The target is a transcriptional repressor from Candidatus Roizmanbacteria: MIPQHISKLQEKGFRMTQARSSIINLLENTDHPITASSIHKILKRIGVSINITTVYREIEFLLNERIIEKVPLMDNELHYEVTGRPHHHHLFCTSCSSIKDIVLQSEKGLLEEVHDASSYDITRHSLAFFGTCPDCK

The starting binder is a nanobody: QLQLVESGGGLVQAGGSLRLSCTASGSTYQMGWFRQGPGKEREFVASIIVDIGITYYADSVKGRFTISRDNAKNTLYLQMNSLKSEDTAVYYCAAMPRITYLDTGLHWGKGTRVTVSS

Predicted complex (target, then binder):
């Protein structure tokens, strides 16, 4: 199945090189925010000869086309994920640095408390939780 | 727990052809072939991104080797043509079953030996 983002870019007339398609596909198949260095490392591990400069250039392109977005994390390296994913939040293990996404089914009480305390109408939010994953306990 | 089973290795004369197969026991994000020749480090040969079919080749095999996959059989192939003595190696199937933050490692088969005689 051709991923939606590749088809969308082709309809806009952008050239879809193997490098661009591979980077988009990796991002669509990653269940957590990922860095440019991790993208490069994963691709290189399986023999994909795409240099780090190309990875950064493609990330800039994908940001400009709103295919991906920056994820605000505490790390000193920027993380990215595909846009339009279902609303989710991030769990970070402070021992092993693993990242896991969760979807909270009932956030109404939290959002109501924020509204009551601030009078803001909340239009979007992002939560990051830091703790110890089951494997590190 | 992903199991990879290679087959198709053997003895072949230079200039000949051989097809390797690798059957995976479960879903994979990407599959590929590596090889290790006598006295050499394991080196990349070819790979395929499963769901979009994009392939990559080492320069030493471009135009001679073709990687492909039969999705219904969950089987990876390497068609090796115009074989040379330097292609003599143990060929390993490798797979990346999924991409997670901590587990981007490759899973390996046991290998199948290819010997190219002059």
């Amino acid at each position: 199945m051709i991923p939606q983002h590749i088809s969308k870019l082709q309809e806009k007339g952008f050239r879809m090189t193997q490098a661009r398609s591979s980077i988009i596909n990796l991002l669509e198949n990653t269940d957590h925010p990922i860095t440019a260095s991790s993208i490069h490392k994963i691709l290189k591990r399986i023999g994909v000869s795409i240099n780090i400069t190309t990875v950064y250039r493609e990330i800039e392109f994908l940001l400009n086309e709103r295919i991906i977005e920056k994820v605000p994390l505490m790390d000193n390296e920027l993380h990215y994920e595909v846009t339009g994913r279902p609303h989710h939040h991030h769990l970070f293990c402070t021992s092993c640095s693993s990242i896991k996404d969760i979807v909270l089914q009932s956030e109404k009480g939290l959002l109501e408390e924020v509204h009551d305390a601030s009078s803001y109408d909340i239009t979007r939010h992002s939560l990051a939780f830091f703790g110890t994953c089951p494997d590190c306990k | 727990q992903l199991q990879l089973v290679e087959s198709g290795g053997g003895l072949v004369q230079a200039g000949g052809s051989l097809r390797l197969s690798c059957t995976a026991s479960g879903s994979t994000y990407q599959m590929g072939w590596f090889r290790q020749g006598p006295g050499k480090e394991r080196e990349f040969v070819a790979s395929i991104i499963v769901d979009i079919g994009i392939t990559y080749y080492a320069d030493s095999v471009k135009g001679r080797f073709t990687i492909s996959r039969d999705n219904a059989k969950n089987t990876l192939y390497l068609q090796m043509n115009s074989l040379k003595s330097e292609d003599t190696a143990v060929y390993y199937c490798a797979a990346m079953p999924r991409i997670t933050y901590l587990d981007t490692g490759l899973h390996w088969g046991k290998g199948t030996r290819v010997t190219v005689s002059s």

The site is mostly helical. On the target, Leu26, Ile42 and Ile46 offer hydrophobic surface, Gln18, Ser22, Asn25, Asn29 and Arg45 offer hydrogen bonds, and the site extends to His32 in a loop and Ser98 in a strand. Residues are numbered sequentially along each chain, without an antibody scheme.

Nothing here has been measured in a laboratory, and structures and effects on binding alike are computed. Each design is compared with the parent sequence, the best one up to that point.

## Design 1: M96Y and T104M

What happens when M96Y and T104M enlarge two binder side chains at once? The design ranks far worse. In the parent sequence, Met96 rests against the target's Ile42 and Ile46, while Thr104 touches Ile42 and hydrogen-bonds to Arg45. A rigid ring may fit poorly here, and methionine lacks threonine's hydroxyl, but the new complex cannot be modelled reliably and the two effects cannot be separated.

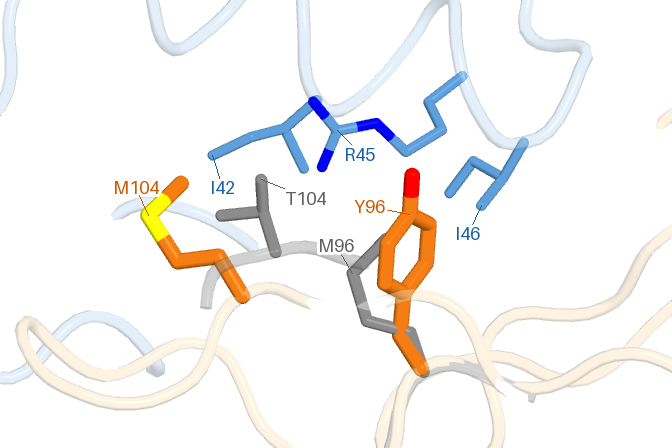
M96Y and T104M are overlaid on the parent pose near target Ile42, Arg45 and Ile46, with old side chains gray, new ones orange and target residues blue. Only one of the repeated predictions is pictured each time, with dashes for its possible hydrogen bonds; only those that persist from model to model count as bonds in the text.

## Design 2: I99Y

How does the binder fare with the aromatic ring of I99Y? Its predicted affinity is lower. The binder's Ile99 nestles against target Leu26, Thr30 and Ile42. Where tyrosine would sit is uncertain, but this largely hydrophobic patch may prefer a compact aliphatic group to a long ring with a polar tip.

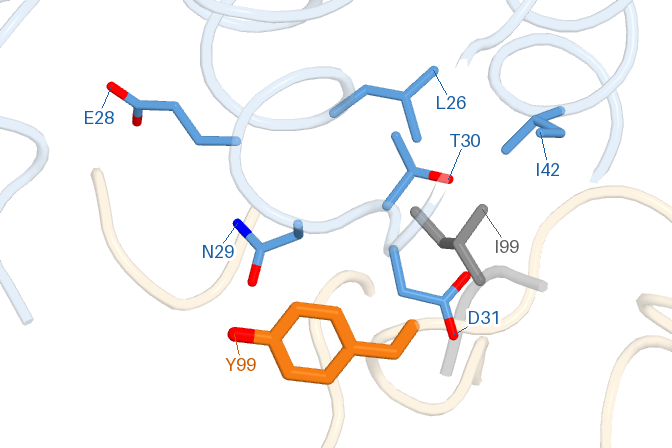
I99Y is shown with target residues including Leu26, Asn29, Thr30 and Ile42.

## Design 3: D51L and I99G

What if D51L removes a charge while I99G removes a side chain? The pair is predicted to destabilize the complex severely. Leucine cannot make the hydrogen bonds that binder Asp51 forms with target Asn25 and Asn29, and glycine has nothing to lay against Leu26, Thr30 and Ile42. Either loss could matter, though no dependable structure shows which.

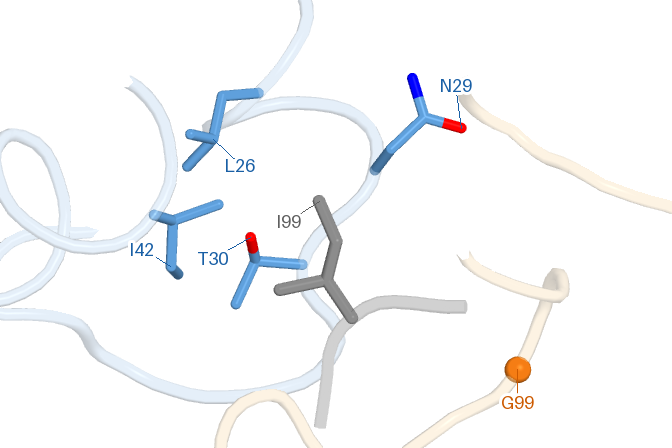
I99G is superimposed on the parent pose beside target Leu26, Asn29, Thr30 and Ile42.

## Design 4: S47I and I52V

Where does a design with S47I and I52V rank? It falls far below the parent sequence, and its placement on the target is unclear. Binder Ser47 hydrogen-bonds to the backbone of target Ile46, and isoleucine replaces its hydroxyl with bulk. Valine shortens binder Ile52, which leans on target Pro3 and Asn25. Both mutations may contribute.

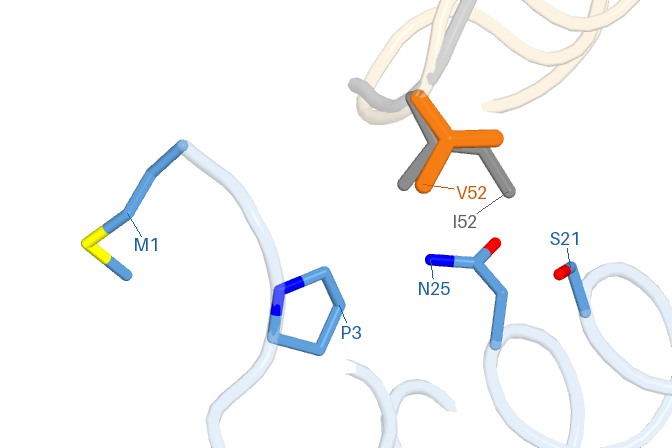
I52V is laid onto the parent pose with target Met1, Pro3, Ser21 and Asn25.

## Design 5: G105W

What comes of G105W, which trades the smallest residue for the largest? Predicted affinity is much lower. Binder Gly105 only grazes target Arg45, and the tryptophan design yields no trustworthy pose. There may be no room for the ring, or the binder's loop may need glycine's backbone freedom.

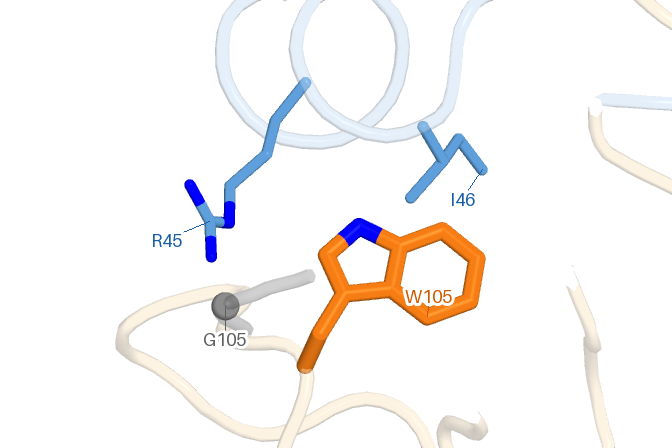
G105W appears beside target Arg45 and Ile46.

## Design 6: M96Y and I99S

How does M96Y do when paired with I99S? This design ranks far worse. In the parent sequence, Met96 and Ile99 both touch target Ile42, and between them they also cover Leu26 and Ile46. The new arrangement is unresolved, but a bulky ring and a small polar group plausibly match that hydrophobic surface less well.

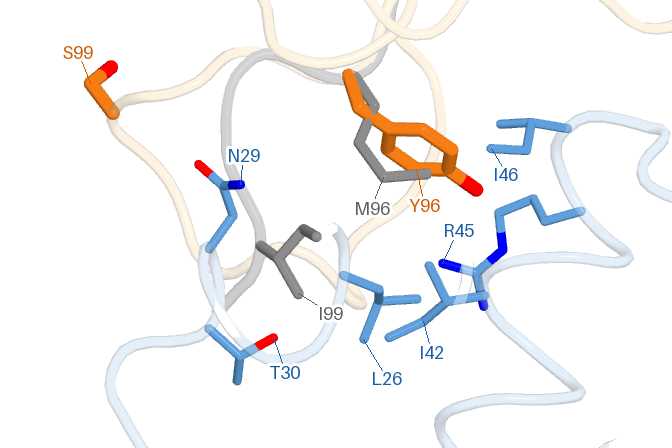
M96Y and I99S are overlaid on the parent pose near target Leu26, Thr30, Ile42 and Ile46.

## Design 7: Y29F

Does removing a single hydroxyl with Y29F make a difference? It is predicted to stabilize the complex, and this design becomes the parent sequence. Binder Tyr29 lies against target Leu26 and Asn29, whereas Phe29 keeps only Asn29.

Elsewhere, binder Arg98 now touches target Asn29, and binder Ile99 forms backbone-to-backbone hydrogen bonds with Asn29 and Asp31. In exchange, binder Asp51 loses its bond to Asn29 and Ile52 leaves Asn25. The missing hydroxyl may let the neighboring binder loop settle closer to the target.

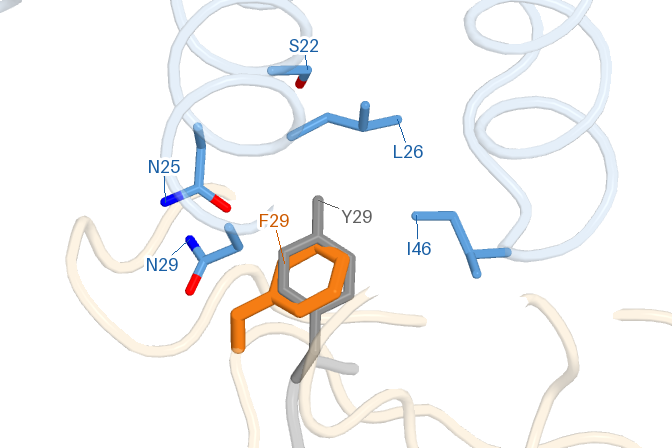
Y29F is shown among target Ser22, Asn25, Leu26, Asn29 and Ile46.

## Design 8: M96I and T100M

With Phe29 in place, what do M96I and T100M do? They lower predicted affinity sharply. In the parent sequence, Met96 meets the target's hydrophobic patch and Thr100 touches target Asp31. Branched isoleucine may lack methionine's reach, or methionine may be a poor neighbor for aspartate. Without a reliable pose, the cause stays open.

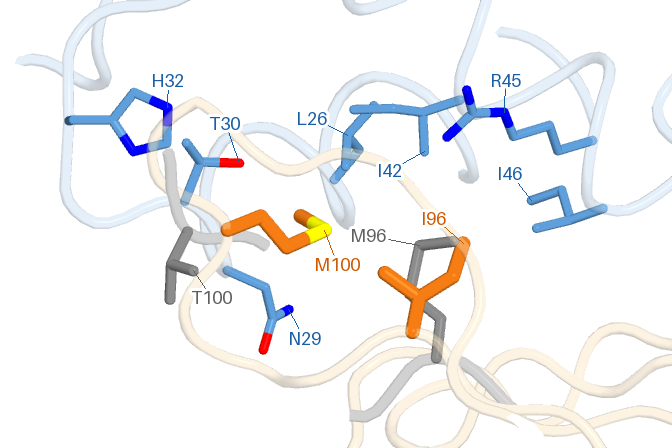
M96I and T100M are drawn with target residues including Leu26, His32, Ile42 and Ile46.

## Design 9: I99S

What does I99S do on its own? The design ranks worse. Binder Ile99 now provides both backbone hydrogen bonds and side-chain contact with target Leu26, Thr30 and Ile42. Serine could in principle keep the backbone bonds, so lost hydrophobic contact is the likelier cause, although its own position cannot be established.

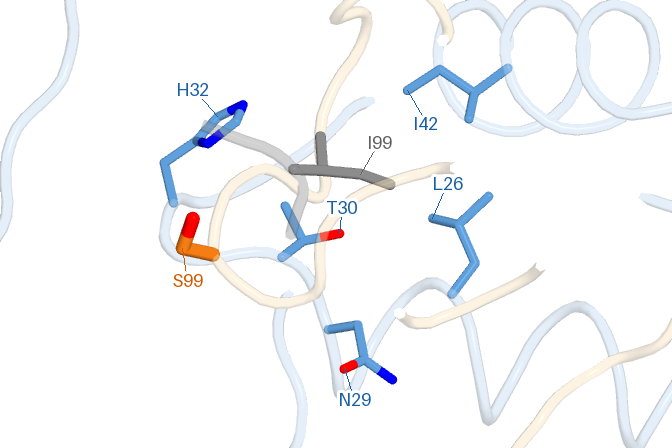
I99S is superimposed on the parent pose near target Leu26, Asn29, Thr30, His32 and Ile42.

## Design 10: I52M and Y56P

How does the complex respond to I52M together with Y56P? Predicted affinity is about the same, and the parent sequence stays. Binder Ile52 touches target Ile6, while the longer Met52 also reaches Pro3, Ser21 and Asn25. Binder Pro56 meets target Gly47, giving up tyrosine's contacts with Gln18 and Val48 and its hydrogen bond to Ser22. Farther away, binder Ile49 gains target Ile46, and Tyr101 loses its bonds to target His32 and Ser97. Gains and losses may cancel.

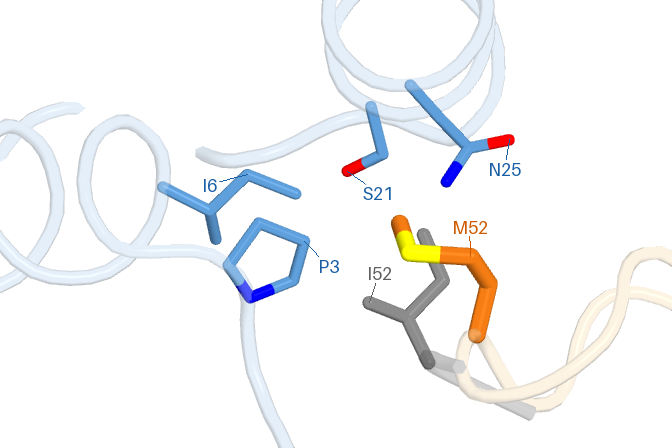
I52M appears with target Pro3, Ile6, Ser21 and Asn25.

## Design 11: I99F

What about I99F, which brings a ring without a hydroxyl? It is predicted to destabilize the complex. Binder Phe99 only brushes target Asn29 and Asp31, losing isoleucine's backbone bonds and its hold on Leu26, Thr30 and Ile42. New contacts elsewhere, such as binder Phe29 with target Leu26, apparently do not compensate. Taken with tyrosine and serine, this suggests that shape matters here as well as hydrophobicity.

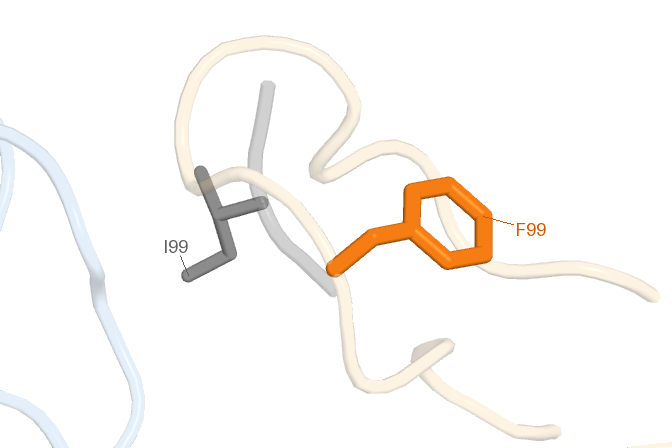
I99F is shown with the parent binder laid onto the new pose and no target residue near enough to draw.

## Design 12: T100R

What is the effect of adding a positive charge with T100R? The ranking hardly moves, and the mutation is not kept. Like Thr100, binder Arg100 lies against target Asp31, and it adds a salt bridge. The cost of shedding water and ordering a flexible side chain may offset that attraction.

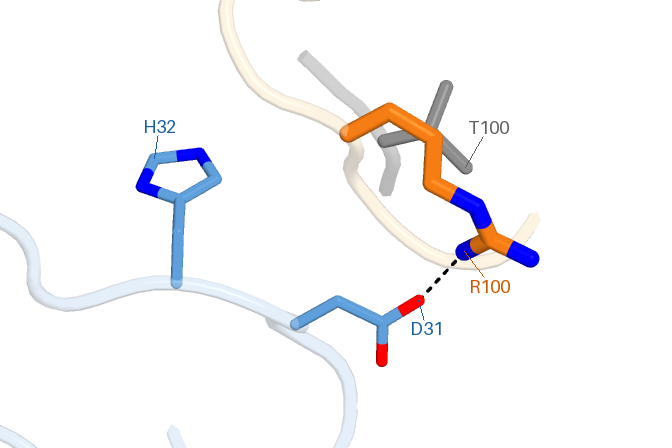
T100R is shown beside target Asp31 and His32.

## Design 13: D51E and I54T

How do a longer acid, D51E, and a more polar side chain, I54T, fare together? Predicted affinity is higher, and both join the parent sequence. Binder Glu51 skims target Met1, as aspartate does, and also Pro3. Binder Thr54 keeps isoleucine's contact with target Gln18, and the backbone of neighboring Thr55 gains a hydrogen bond to that glutamine.

Binder Tyr56 and Tyr101 lose bonds to target Ser22 and His32, respectively, and Met96 parts from Ile42. Threonine may suit the polar Gln18 better, but neither mutation is tested alone.

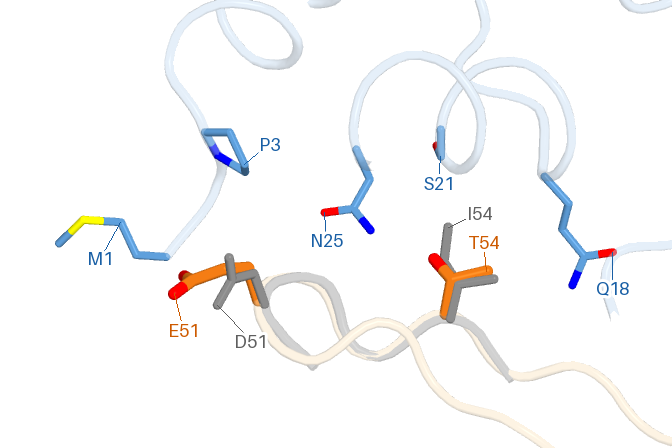
D51E and I54T are drawn with target Met1, Pro3, Gln18, Ser21 and Asn25.

## Design 14: Q30A

What follows when Q30A trims a side chain to a methyl group? The design ranks far better and becomes the parent sequence. Binder Ala30 touches target Ile46 just as glutamine does, perhaps more comfortably without a polar amide beside a hydrophobic residue.

Binder Phe29 gains contact with target Asn25, and Glu51 hydrogen-bonds to it, although Glu51 also nears the like-charged target Glu28. Binder Ile52 and Tyr101 lose touch with target Ile6 and Ile99, respectively. These mixed shifts do not fully explain so large a gain.

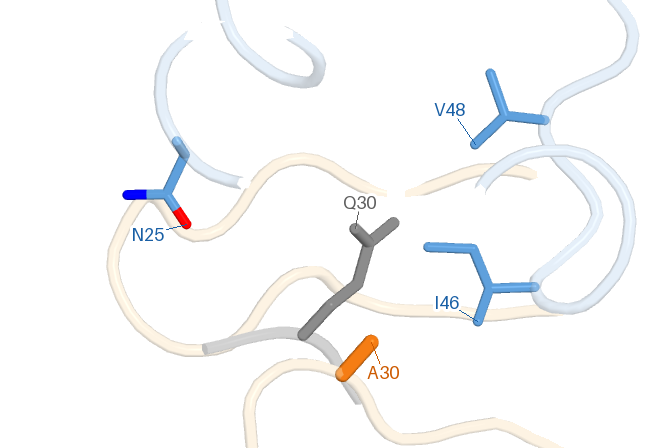
Q30A appears with target Asn25, Ile46 and Val48.

## Design 15: Y101D and L102Y

What if Y101D and L102Y add an acid and shift the tyrosine along by one position? Predicted stability is essentially unchanged, so neither is carried forward. In the parent sequence, Tyr101 touches target Ser98, while Leu102 lies against His32 and Ile34 and bonds to His32 through its backbone. Afterward, binder Asp101 supplies a backbone bond to His32, and Tyr102 only grazes Ser98. This stretch seems able to swap roles.

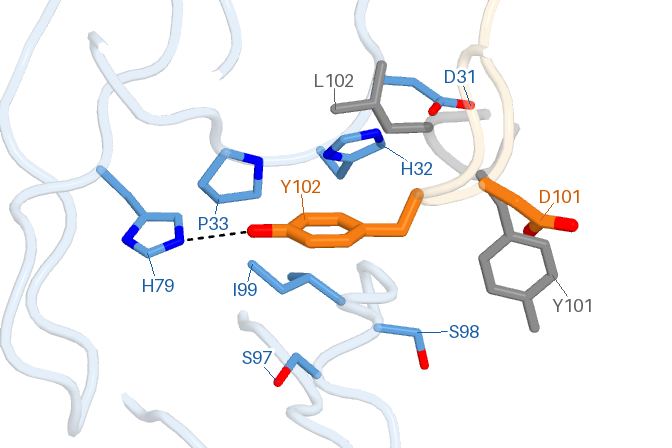
Y101D and L102Y are shown with target residues including Asp31, His32, Pro33 and Ser98.

## Design 16: T104V

Does it matter if T104V replaces a hydroxyl with a methyl group? The design ranks about level with the parent sequence, which is retained. Binder Thr104 hydrogen-bonds to target Arg45 through both side chain and backbone, whereas Val104 makes no lasting contact. Binder Tyr101 regains target Ile99. That may compensate, or the bonds to Arg45 may contribute little.

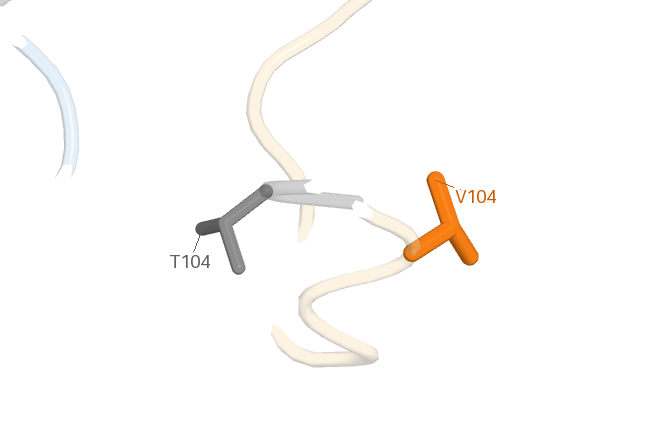
T104V is shown with the parent binder overlaid on the new pose and no target residue within drawing range.

## What the target asks of a binder

The best overall is design 14, which carries Y29F, Q30A, D51E and I54T and ranks far better than the start: QLQLVESGGGLVQAGGSLRLSCTASGSTFAMGWFRQGPGKEREFVASIIVEIGTTYYADSVKGRFTISRDNAKNTLYLQMNSLKSEDTAVYYCAAMPRITYLDTGLHWGKGTRVTVSS

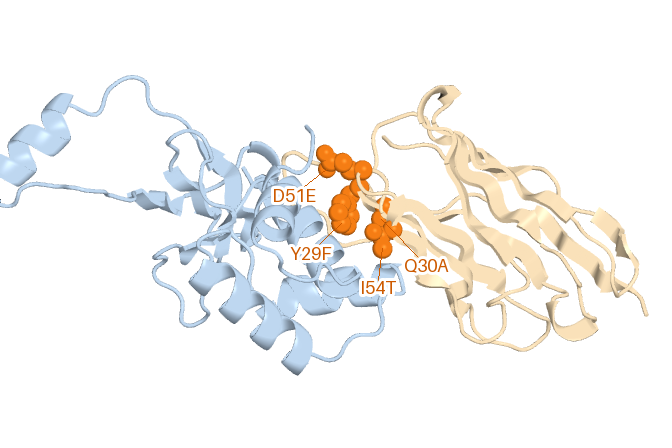
The whole final complex shows the target in pale blue, the binder in pale orange and the side chains that differ from the start as orange spheres.

In this confidently modelled interface, target Ile46 is central. Binder Ala30, Phe44, Ile49 and Met96 gather around it, and Ser47 hydrogen-bonds to its backbone. The predictions favor small, nonpolar alanine at binder position 30 and phenylalanine over tyrosine at 29, against target Asn25, Leu26 and Asn29. They also favor binder Glu51 and Thr54 as a pair, the first bonding to target Asn25 and Asn29 and the second resting on Gln18.

Isoleucine is preferred at binder position 99 over serine and both aromatics tried, even though it is not among the final model's main contacts. The predictions also support keeping Gly105 rather than a bulky tryptophan. Flexible Met96 and small, polar Ser47 look worth preserving, though they are only ever changed alongside other residues.

Binder positions 100 to 102 and 104 each tolerate at least one substitution, as do 52 and 56 together, and an added salt bridge to target Asp31 brings no clear predicted gain. Overall, the predictions favor polar partners for the target's amides and closely fitting nonpolar side chains over Leu26, Ile42 and Ile46, while disfavoring extra aromatic bulk on that patch.